# Substitutions in an antibody Fv against a bacterial ferredoxin

The target, a bacterial ferredoxin: MDNDPFQSLVKKLKIKPGVKHIFLCADQRRAKCCSYEDGMKSWDYLKNRTAELVREEKINVLRTKANCLRFCFKGPIIVIYPDAVWYHSCTPVVIEKILERHIKQGKVVKEYEINLRFLGKK

The starting Fv: VH: EVQLVQSGGDLVQPGGSLRLSCAVSGFAVNERGMTWVRQAPGRGLEWVSLIRFDGVIDYADSVKGRFTISRDNSKNTLYLQMNSLRVEDTAVYYCARGSPAIGRPHVLYYWGQGTLVTVSS VL: DIQMTQSPSALSASVGDRVTITCQASQDVISKLNWYQQKPGKAPKLLIYDASKLVTGVPSRFSGGGSGTDFTFTISSLQPEDIATYYCHQSLIPPHTFGQGTKVELK

A model of the two together, with the target as the first chain:
């Protein structure tokens, strides 16, 4: 890790293939999937809880605030990669269920999953 | 050795104020989340408030707007400021926190000894 | 808020008996369900976390199970020192609510 700033950031963020990355729609200038306030409430919750998971529970997970995920219905919307699972209605309670079940246990939270079978099955 | 030593319990009148203290040793008070739990005489445990490691706070609806959780790093002490006290706030108050060995910040492993707050005319 | 309901509220048992307490959550708490023991005049003591994980130093006669909304706590062979009130507790989402408690007494 020679003083390379890219390697320092990769190490700091623990970026590697397969790490789960959560994208949440929030901070949009025009509220389409949910109100600005609801989106930012969910983002603040996700940010604080993922930091706590990384620091205290040693769960490696990344998060990003996306202004818009182009899915403008029943927000806040989350997508998780590499799993390619989309979630609707992502309030703080729903986010906590996603963190505990999907992130920690690898089990999709079916109740809030956006069904993609018409888009590409399986 | 981790210890949580509580003080500040008293008899107060309805509408009064009181500040509970939880002196922490064996770790820094801001290193981990801290929780207040209360227990009315003859009753079960009731979650009251939480301050996370990064300072984010949650309150039970029954105390929101009346109680304030805070900490003083220089004194290594957690506080619960209780204003507009009601008779139903009468309880033993406990401070508590998780253990690094368990790695679950909101699973309460270390507990203070409890301090009694009595609100009556 | 997530309500936690314990059953029974109280029970009497003899030394050596198997004791089972149930806890039902009003919403799915996955496995974020913890069990505490409290003796009169003392602070609660954590016995089990994440539904089934025994805290180091807690005797193996204590165990927990379940997931989602339905949980059990078992003492396989009751000892005199196990006389206490037991509480379940969800730690999934604030407020991190407790059950109402189950008082365990000797016959």
């Amino acid at each position: 890790m020679d003083n390379d700033p890219f390697q320092s950031l990769v190490k700091k963020l623990k970026i590697k293939p397969g790490v789960k990355h959560i994208f949440l729609c929030a901070d949009q200038r025009r509220a389409k999937c949910c109100s600005y306030e609801d989106g930012m409430k969910s983002w603040d919750y996700l940010k604080n809880r993922t930091a706590e998971l990384v620091r205290e529970e040693k769960i490696n997970v990344l998060r990003t605030k996306a202004n818009c995920l182009r899915f403008c219905f029943k927000g806040p919307i989350i997508v998780i990669y590499p799993d390619a699972v989309w979630y609707h209605s992502c309030t703080p309670v729903v986010i906590e269920k996603i963190l505990e079940r999907h992130i920690k246990q690898g089990k999709v939270v079916k109740e809030y999953e956006i069904n993609l079978r018409f888009l590409g099955k399986k | 050795e981790v210890q949580l030593v509580q003080s500040g319990g008293d008899l107060v009148q309805p509408g009064g104020s009181l500040r509970l203290s939880c002196a922490v040793s064996g770790f820094a008070v801001n290193e981990r989340g801290m929780t207040w739990v209360r227990q009315a005489p003859g009753r079960g445990l009731e979650w009251v408030s939480l301050i996370r490691f990064d300072g984010v706070i949650d309150y039970a609806d029954s105390v929101k707007g009346r109680f304030t959780i805070s900490r003083d790093n220089s004194k290594n002490t957690l506080y619960l400021q209780m204003n507009s006290l009601r008779v139903e706030d009468t309880a033993v108050y406990y401070c508590a926190r998780g253990s690094p060995a368990i790695g679950r910040p909101h699973v309460l492993y270390y507990w203070g000894q409890g301090t009694l707050v009595t609100v009556s005319s | 808020d997530i309500q936690m309901t314990q059953s029974p509220s109280a029970l009497s048992a003899s030394v050596g008996d198997r004791v089972t307490i149930t806890c039902q959550a009003s919403q799915d708490v996955i496995s974020k369900l913890n069990w505490y023991q409290q003796k009169p005049g003392k602070a609660p003591k954590l016995l089990i976390y994440d539904a089934s994980k025994l805290v180091t130093g807690v005797p193996s006669r204590f165990s927990g199970g379940g997931s989602g909304t339905d949980f059990t706590f078992t003492i396989s062979s009751l000892q005199p020192e196990d006389i206490a009130t037991y509480y379940c507790h969800q730690s999934l989402i604030p407020p991190h609510t407790f059950g109402q408690g189950t008082k365990v007494e000797l016959k």

The site is helical and highly charged. One stretch carries Y45, N48, R49, R55 and the acidic E52, E56 and E57; another carries P92, V93, E96, K97, E100, R101 and K104.

Binder residues are marked VH or VL, and unmarked residues are the target's. Numbering is sequential along each chain. All structures and binding outcomes here are computed predictions, not measurements.

## VL I30V and VL K32R

VL I30 rests against K97, E100 and R101, while VL K32 pairs with E100. How do VL I30V and VL K32R together affect binding?

Favourably: predicted binding improves, and this variant becomes the reference, the design to build on and beat. Both positions keep those contacts, and VH R104 gains a salt bridge to E100. Neither substitution can be credited alone.

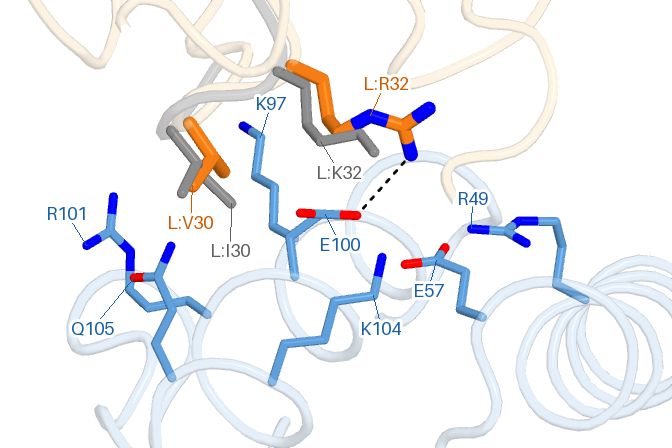
VL I30V and VL K32R, old side chains gray and new orange, with target residues including K97, E100 and R101 in blue. Only one of the repeated predictions is pictured each time, with dashes for its possible hydrogen bonds; the text goes by what most predictions agree on, which may be fewer bonds.

## VH D54N and VL S31N

VH D54 grazes N48, and VL S31 has no steady contact. Is the variant with VH D54N and VL S31N tighter or looser than the reference?

Tighter, by prediction, and both are kept. VH N54 brushes A51, while VL N31 still lacks a partner. Removing a negative charge near an acidic stretch may help, but the contacts offer no clear explanation.

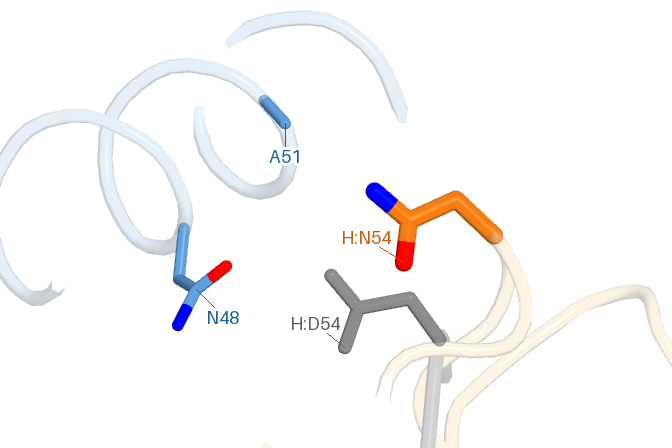
VH D54N with N48 and A51.

## VH P105S

VH P105, in CDR-H3, lies against E52, E56 and E57. Is VH P105S beneficial, detrimental or neutral?

Beneficial in the model, making this the new reference. Serine stays against E52 and hydrogen-bonds to E56 and E57. Its hydroxyl and backbone NH, donors that proline lacks, probably suit these acids.

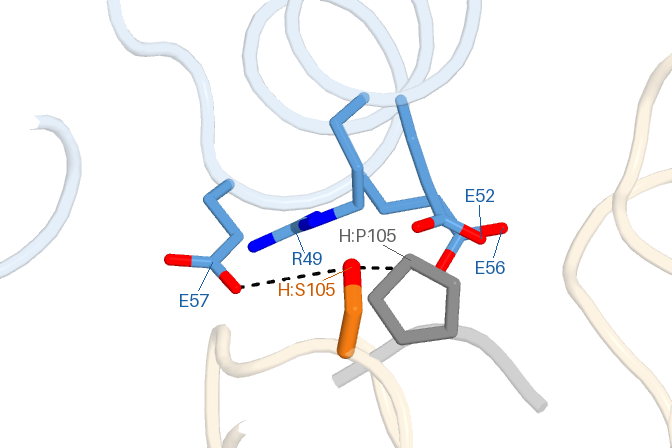
VH P105S with R49, E52, E56 and E57.

## VH R52S

VH R52, in CDR-H2, forms a salt bridge with E52 but sits near the like-charged R49. Is VH R52S likely to strengthen binding?

No, it probably weakens it greatly, and the reference stands. Serine hydrogen-bonds to N48, but the bridge goes, as do hydrogen bonds to E56 elsewhere. Pairing with E52 apparently outweighs any repulsion from R49.

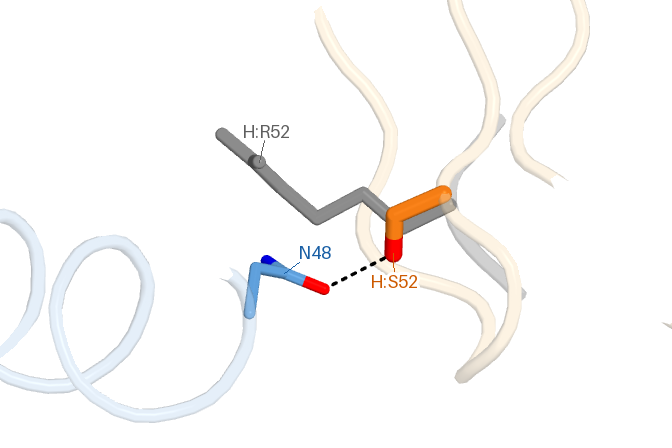
VH R52S with N48, the old binder overlaid on the new pose.

## VH R32W

VH R32, in CDR-H1, leans on E56 and hydrogen-bonds to its backbone. What is the effect of VH R32W?

Unfavourable: predicted binding suffers, so arginine stays. Tryptophan touches E56 without the hydrogen bond, and VL D28 loses its bridge to R101. Bulk seems a poor replacement for the polar contact.

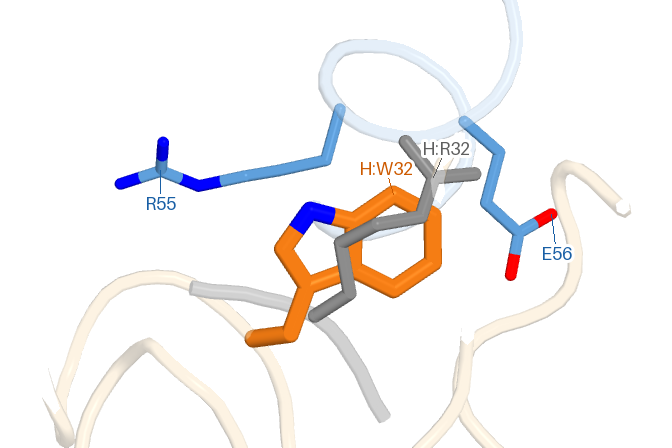
VH R32W with R55 and E56.

## VL Q27N

VL Q27, in CDR-L1, just reaches V93. Does VL Q27N give a tighter or a looser binder?

Neither; predicted affinity roughly matches the reference, which is retained. Asparagine gains a hydrogen bond to K97, perhaps worth little at the interface edge, where water competes.

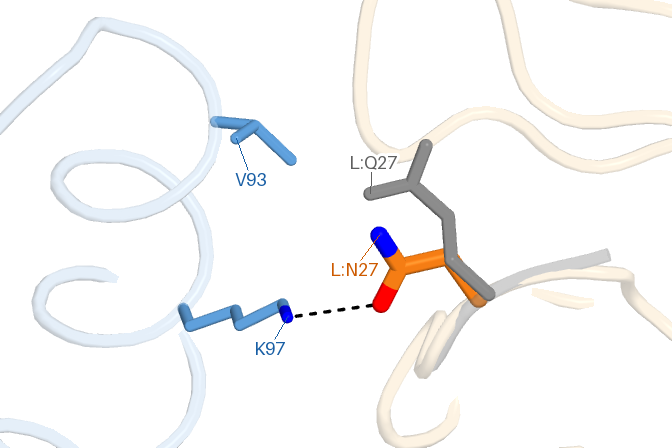
VL Q27N with V93 and K97.

## VH S105K and VL R32K

VH S105 hydrogen-bonds to E56 and E57, and VL R32 now bridges E57 and E100. Is combining VH S105K with VL R32K beneficial, detrimental or neutral?

Strongly detrimental, as modelled; neither is kept. VH K105 loses serine's bonds and lies against the positive R49, while VL K32 holds E100 but not E57. Repulsion and lost bonds may both contribute, and the substitutions' shares cannot be separated.

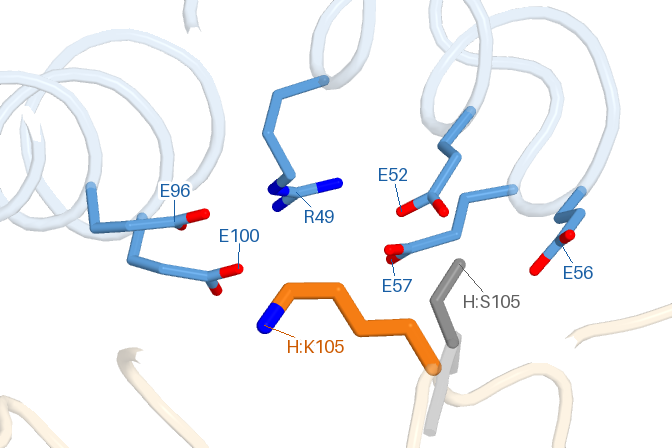
VH S105K with target residues including R49, E52, E56 and E57.

## VL R32E

VL R32, in CDR-L1, pairs with E57 and E100 close to R49. Should VL R32E strengthen binding?

No, it is predicted to weaken it, and is dropped. Glutamate finds a salt bridge with K104 but gives up both acidic partners and sits against the like-charged E100, probably a net loss.

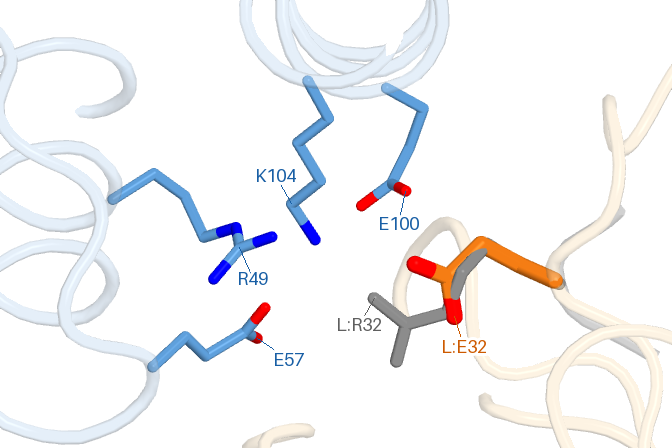
VL R32E with R49, E57, E100 and K104.

## VH R52V

VH R52 lies along E52 and pairs with its charge. How does VH R52V affect binding?

Very unfavourably: computed binding falls sharply, and the reference holds. Valine makes no steady contact, the pose shifts, and VH F53 leaves E52. Together with the serine result, this suggests that arginine anchors the loop.

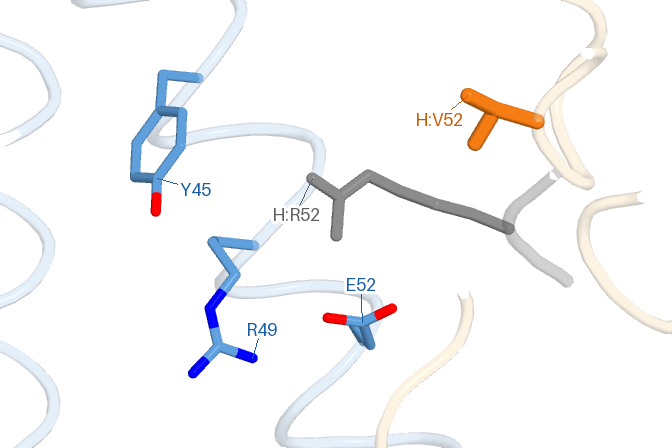
VH R52V with Y45, R49 and E52.

## VL V30E

VL V30 nestles among K97, E100 and R101. Is the VL V30E variant tighter or looser?

Far looser, by prediction, and it is discarded. Glutamate bridges K97 and R101, yet the packing against E100 goes, and CDR-H1 loses hydrogen bonds to R55 and E56. The new charge pairs may come at the expense of the overall fit.

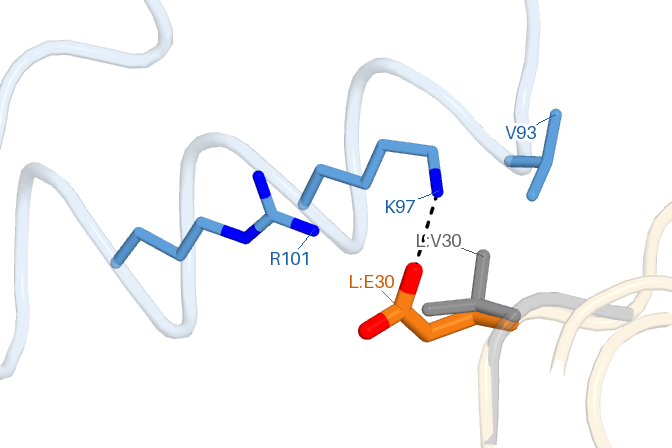
VL V30E with V93, K97 and R101, the old binder overlaid on the new pose.

## VL D28W

VL D28 touches K97 and forms a salt bridge with R101. Which describes VL D28W: beneficial, detrimental or neutral?

Highly detrimental in the model, so aspartate stays. Tryptophan covers V93 and K97 but cannot replace the bridge, and CDR-H1 backbone bonds to R55 and E56 disappear. Lost charge and added bulk are both plausible causes.

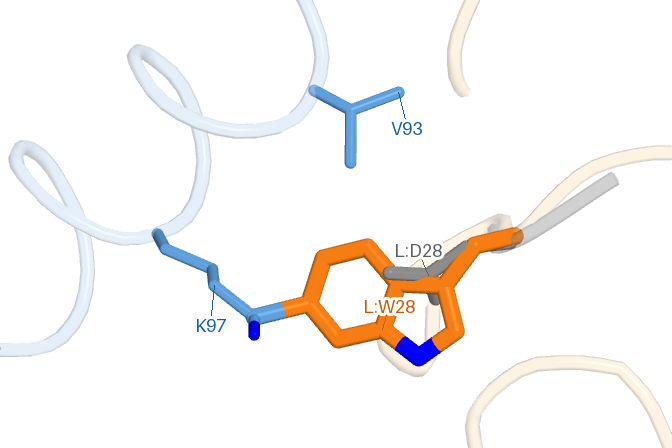
VL D28W with V93 and K97, the old binder overlaid on the new pose.

## VL L92H

VL L92, in CDR-L3, sits against E96. Is VL L92H likely to strengthen binding?

No, weaker binding is expected, and leucine remains. Histidine leaves E96 for P92, V93 and a hydrogen bond with Y45. CDR-H1 again loses backbone bonds, suggesting that the local gain unsettles the wider interface.

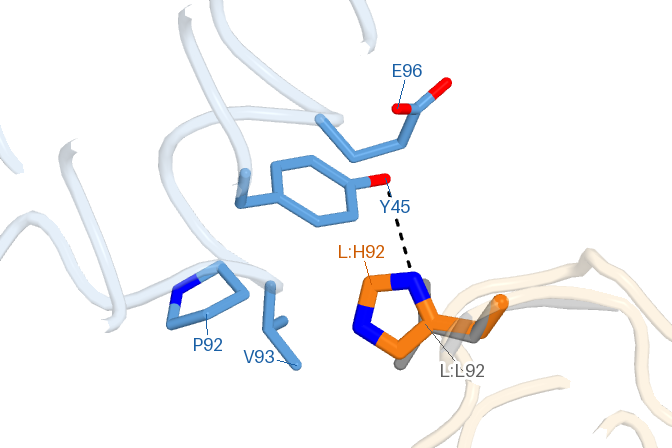
VL L92H with Y45, P92, V93 and E96, the old binder overlaid on the new pose.

## VH R104Q

VH R104, in CDR-H3, bridges E57 and E100 near the positive K104. What is the effect of VH R104Q?

Neutral: predicted binding is essentially unaltered, and the reference stays. Glutamine gives up both bridges but hydrogen-bonds to K104. Turning a repulsion into a bond may offset the loss.

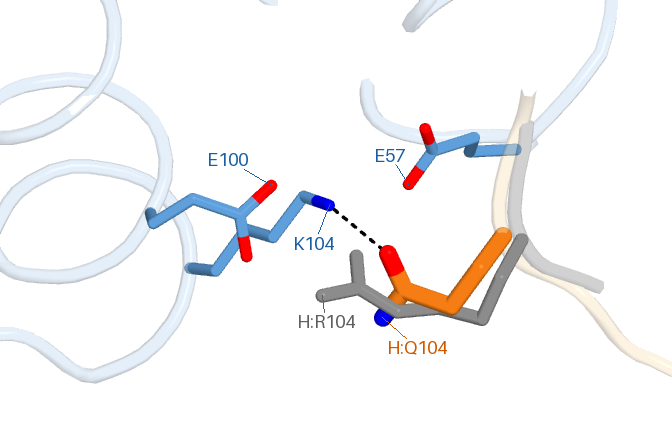
VH R104Q with E57, E100 and K104.

## VH F53Y and VL L92G

VH F53 lies across A51, E52 and R55, and VL L92 meets E96. Do VH F53Y and VL L92G together tighten or loosen binding?

They loosen it greatly in the prediction, and neither is adopted. Tyrosine keeps the ring's contacts, while glycine trades E96 for a backbone hydrogen bond to Y45. Lost leucine packing is a possible cause, but the added hydroxyl cannot be excluded.

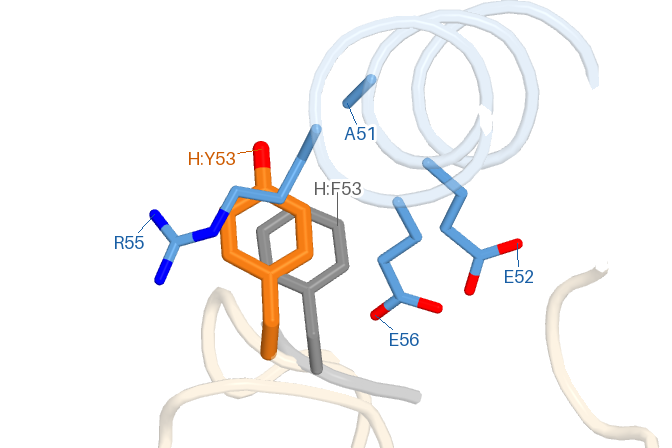
VH F53Y with A51, E52, R55 and E56.

## VH F53L and VL V30L

VH F53 covers A51, E52 and R55, while VL V30 contacts K97, E100 and R101. Is VH F53L with VL V30L beneficial, detrimental or neutral?

Severely detrimental, as computed; the reference is unchanged. VH L53 settles on R55 and E56, VL L30 on V93, E96 and K97, and CDR-H1 loses hydrogen bonds. Both positions remain hydrophobic, so shape probably matters at one or both.

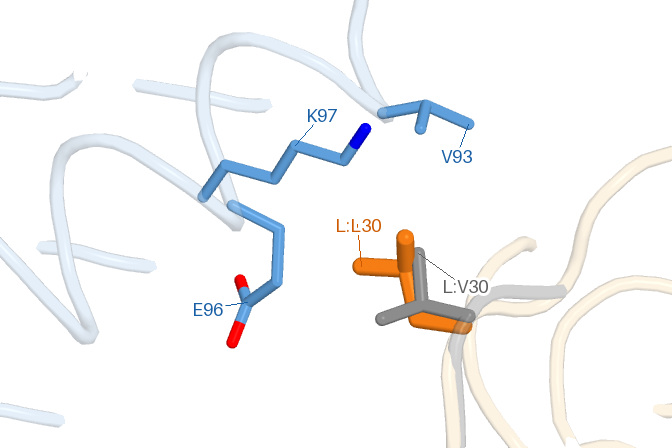
VL V30L with V93, E96 and K97, the old binder overlaid on the new pose.

## VH R32E and VL I93V

VH R32 bonds to the backbone of E56, and VL I93 rests on P92 and V93. Are VH R32E and VL I93V likely to strengthen binding?

No, they probably weaken it greatly, and both are dropped. VH E32 puts a negative charge beside E56, VL V93 touches Y45 and P92, and the pose shifts. Repulsion is a reasonable guess, though neither substitution is tested alone.

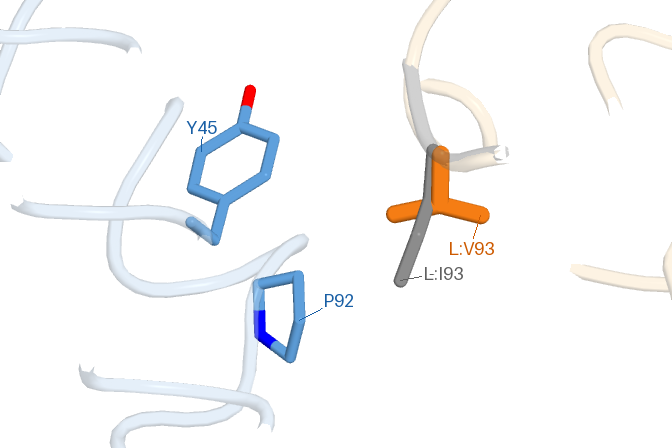
VL I93V with Y45 and P92.

## The resulting design

The best design is the reference established by VH P105S, which also carries VH D54N, VL I30V, VL S31N and VL K32R. It is predicted to bind far better than the start, with a confidently modelled interface.

Its sequence: VH: EVQLVQSGGDLVQPGGSLRLSCAVSGFAVNERGMTWVRQAPGRGLEWVSLIRFNGVIDYADSVKGRFTISRDNSKNTLYLQMNSLRVEDTAVYYCARGSPAIGRSHVLYYWGQGTLVTVSS VL: DIQMTQSPSALSASVGDRVTITCQASQDVVNRLNWYQQKPGKAPKLLIYDASKLVTGVPSRFSGGGSGTDFTFTISSLQPEDIATYYCHQSLIPPHTFGQGTKVELK

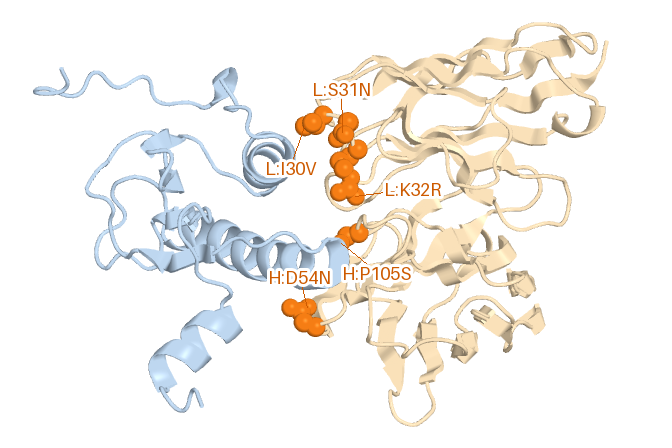
The whole final complex, target pale blue and binder pale orange, with side chains that differ from the start as orange spheres.

## What this target wants

Facing the acidic E52, E56, E57 and E100, the predictions favour well-placed arginines and hydrogen-bond donors: VH R52 for E52, VH R32 for the backbone of E56, the small VH S105 for E56 and E57, and VL R32 for E57 and E100. Opposite R101, they favour the acidic VL D28.

Hydrophobic packing comes from the compact VL V30, from VL L92, and from VH F53 and VL I93, although the last two are only varied alongside other substitutions. VL Q27 and VH R104 each tolerate a neutral amide replacement.

The predictions argue against shortening VH R52, placing glutamate at VL 30 or VL 32, and swapping polar contacts for tryptophan. A new salt bridge or hydrogen bond is no guarantee of better predicted binding, especially when contacts elsewhere give way.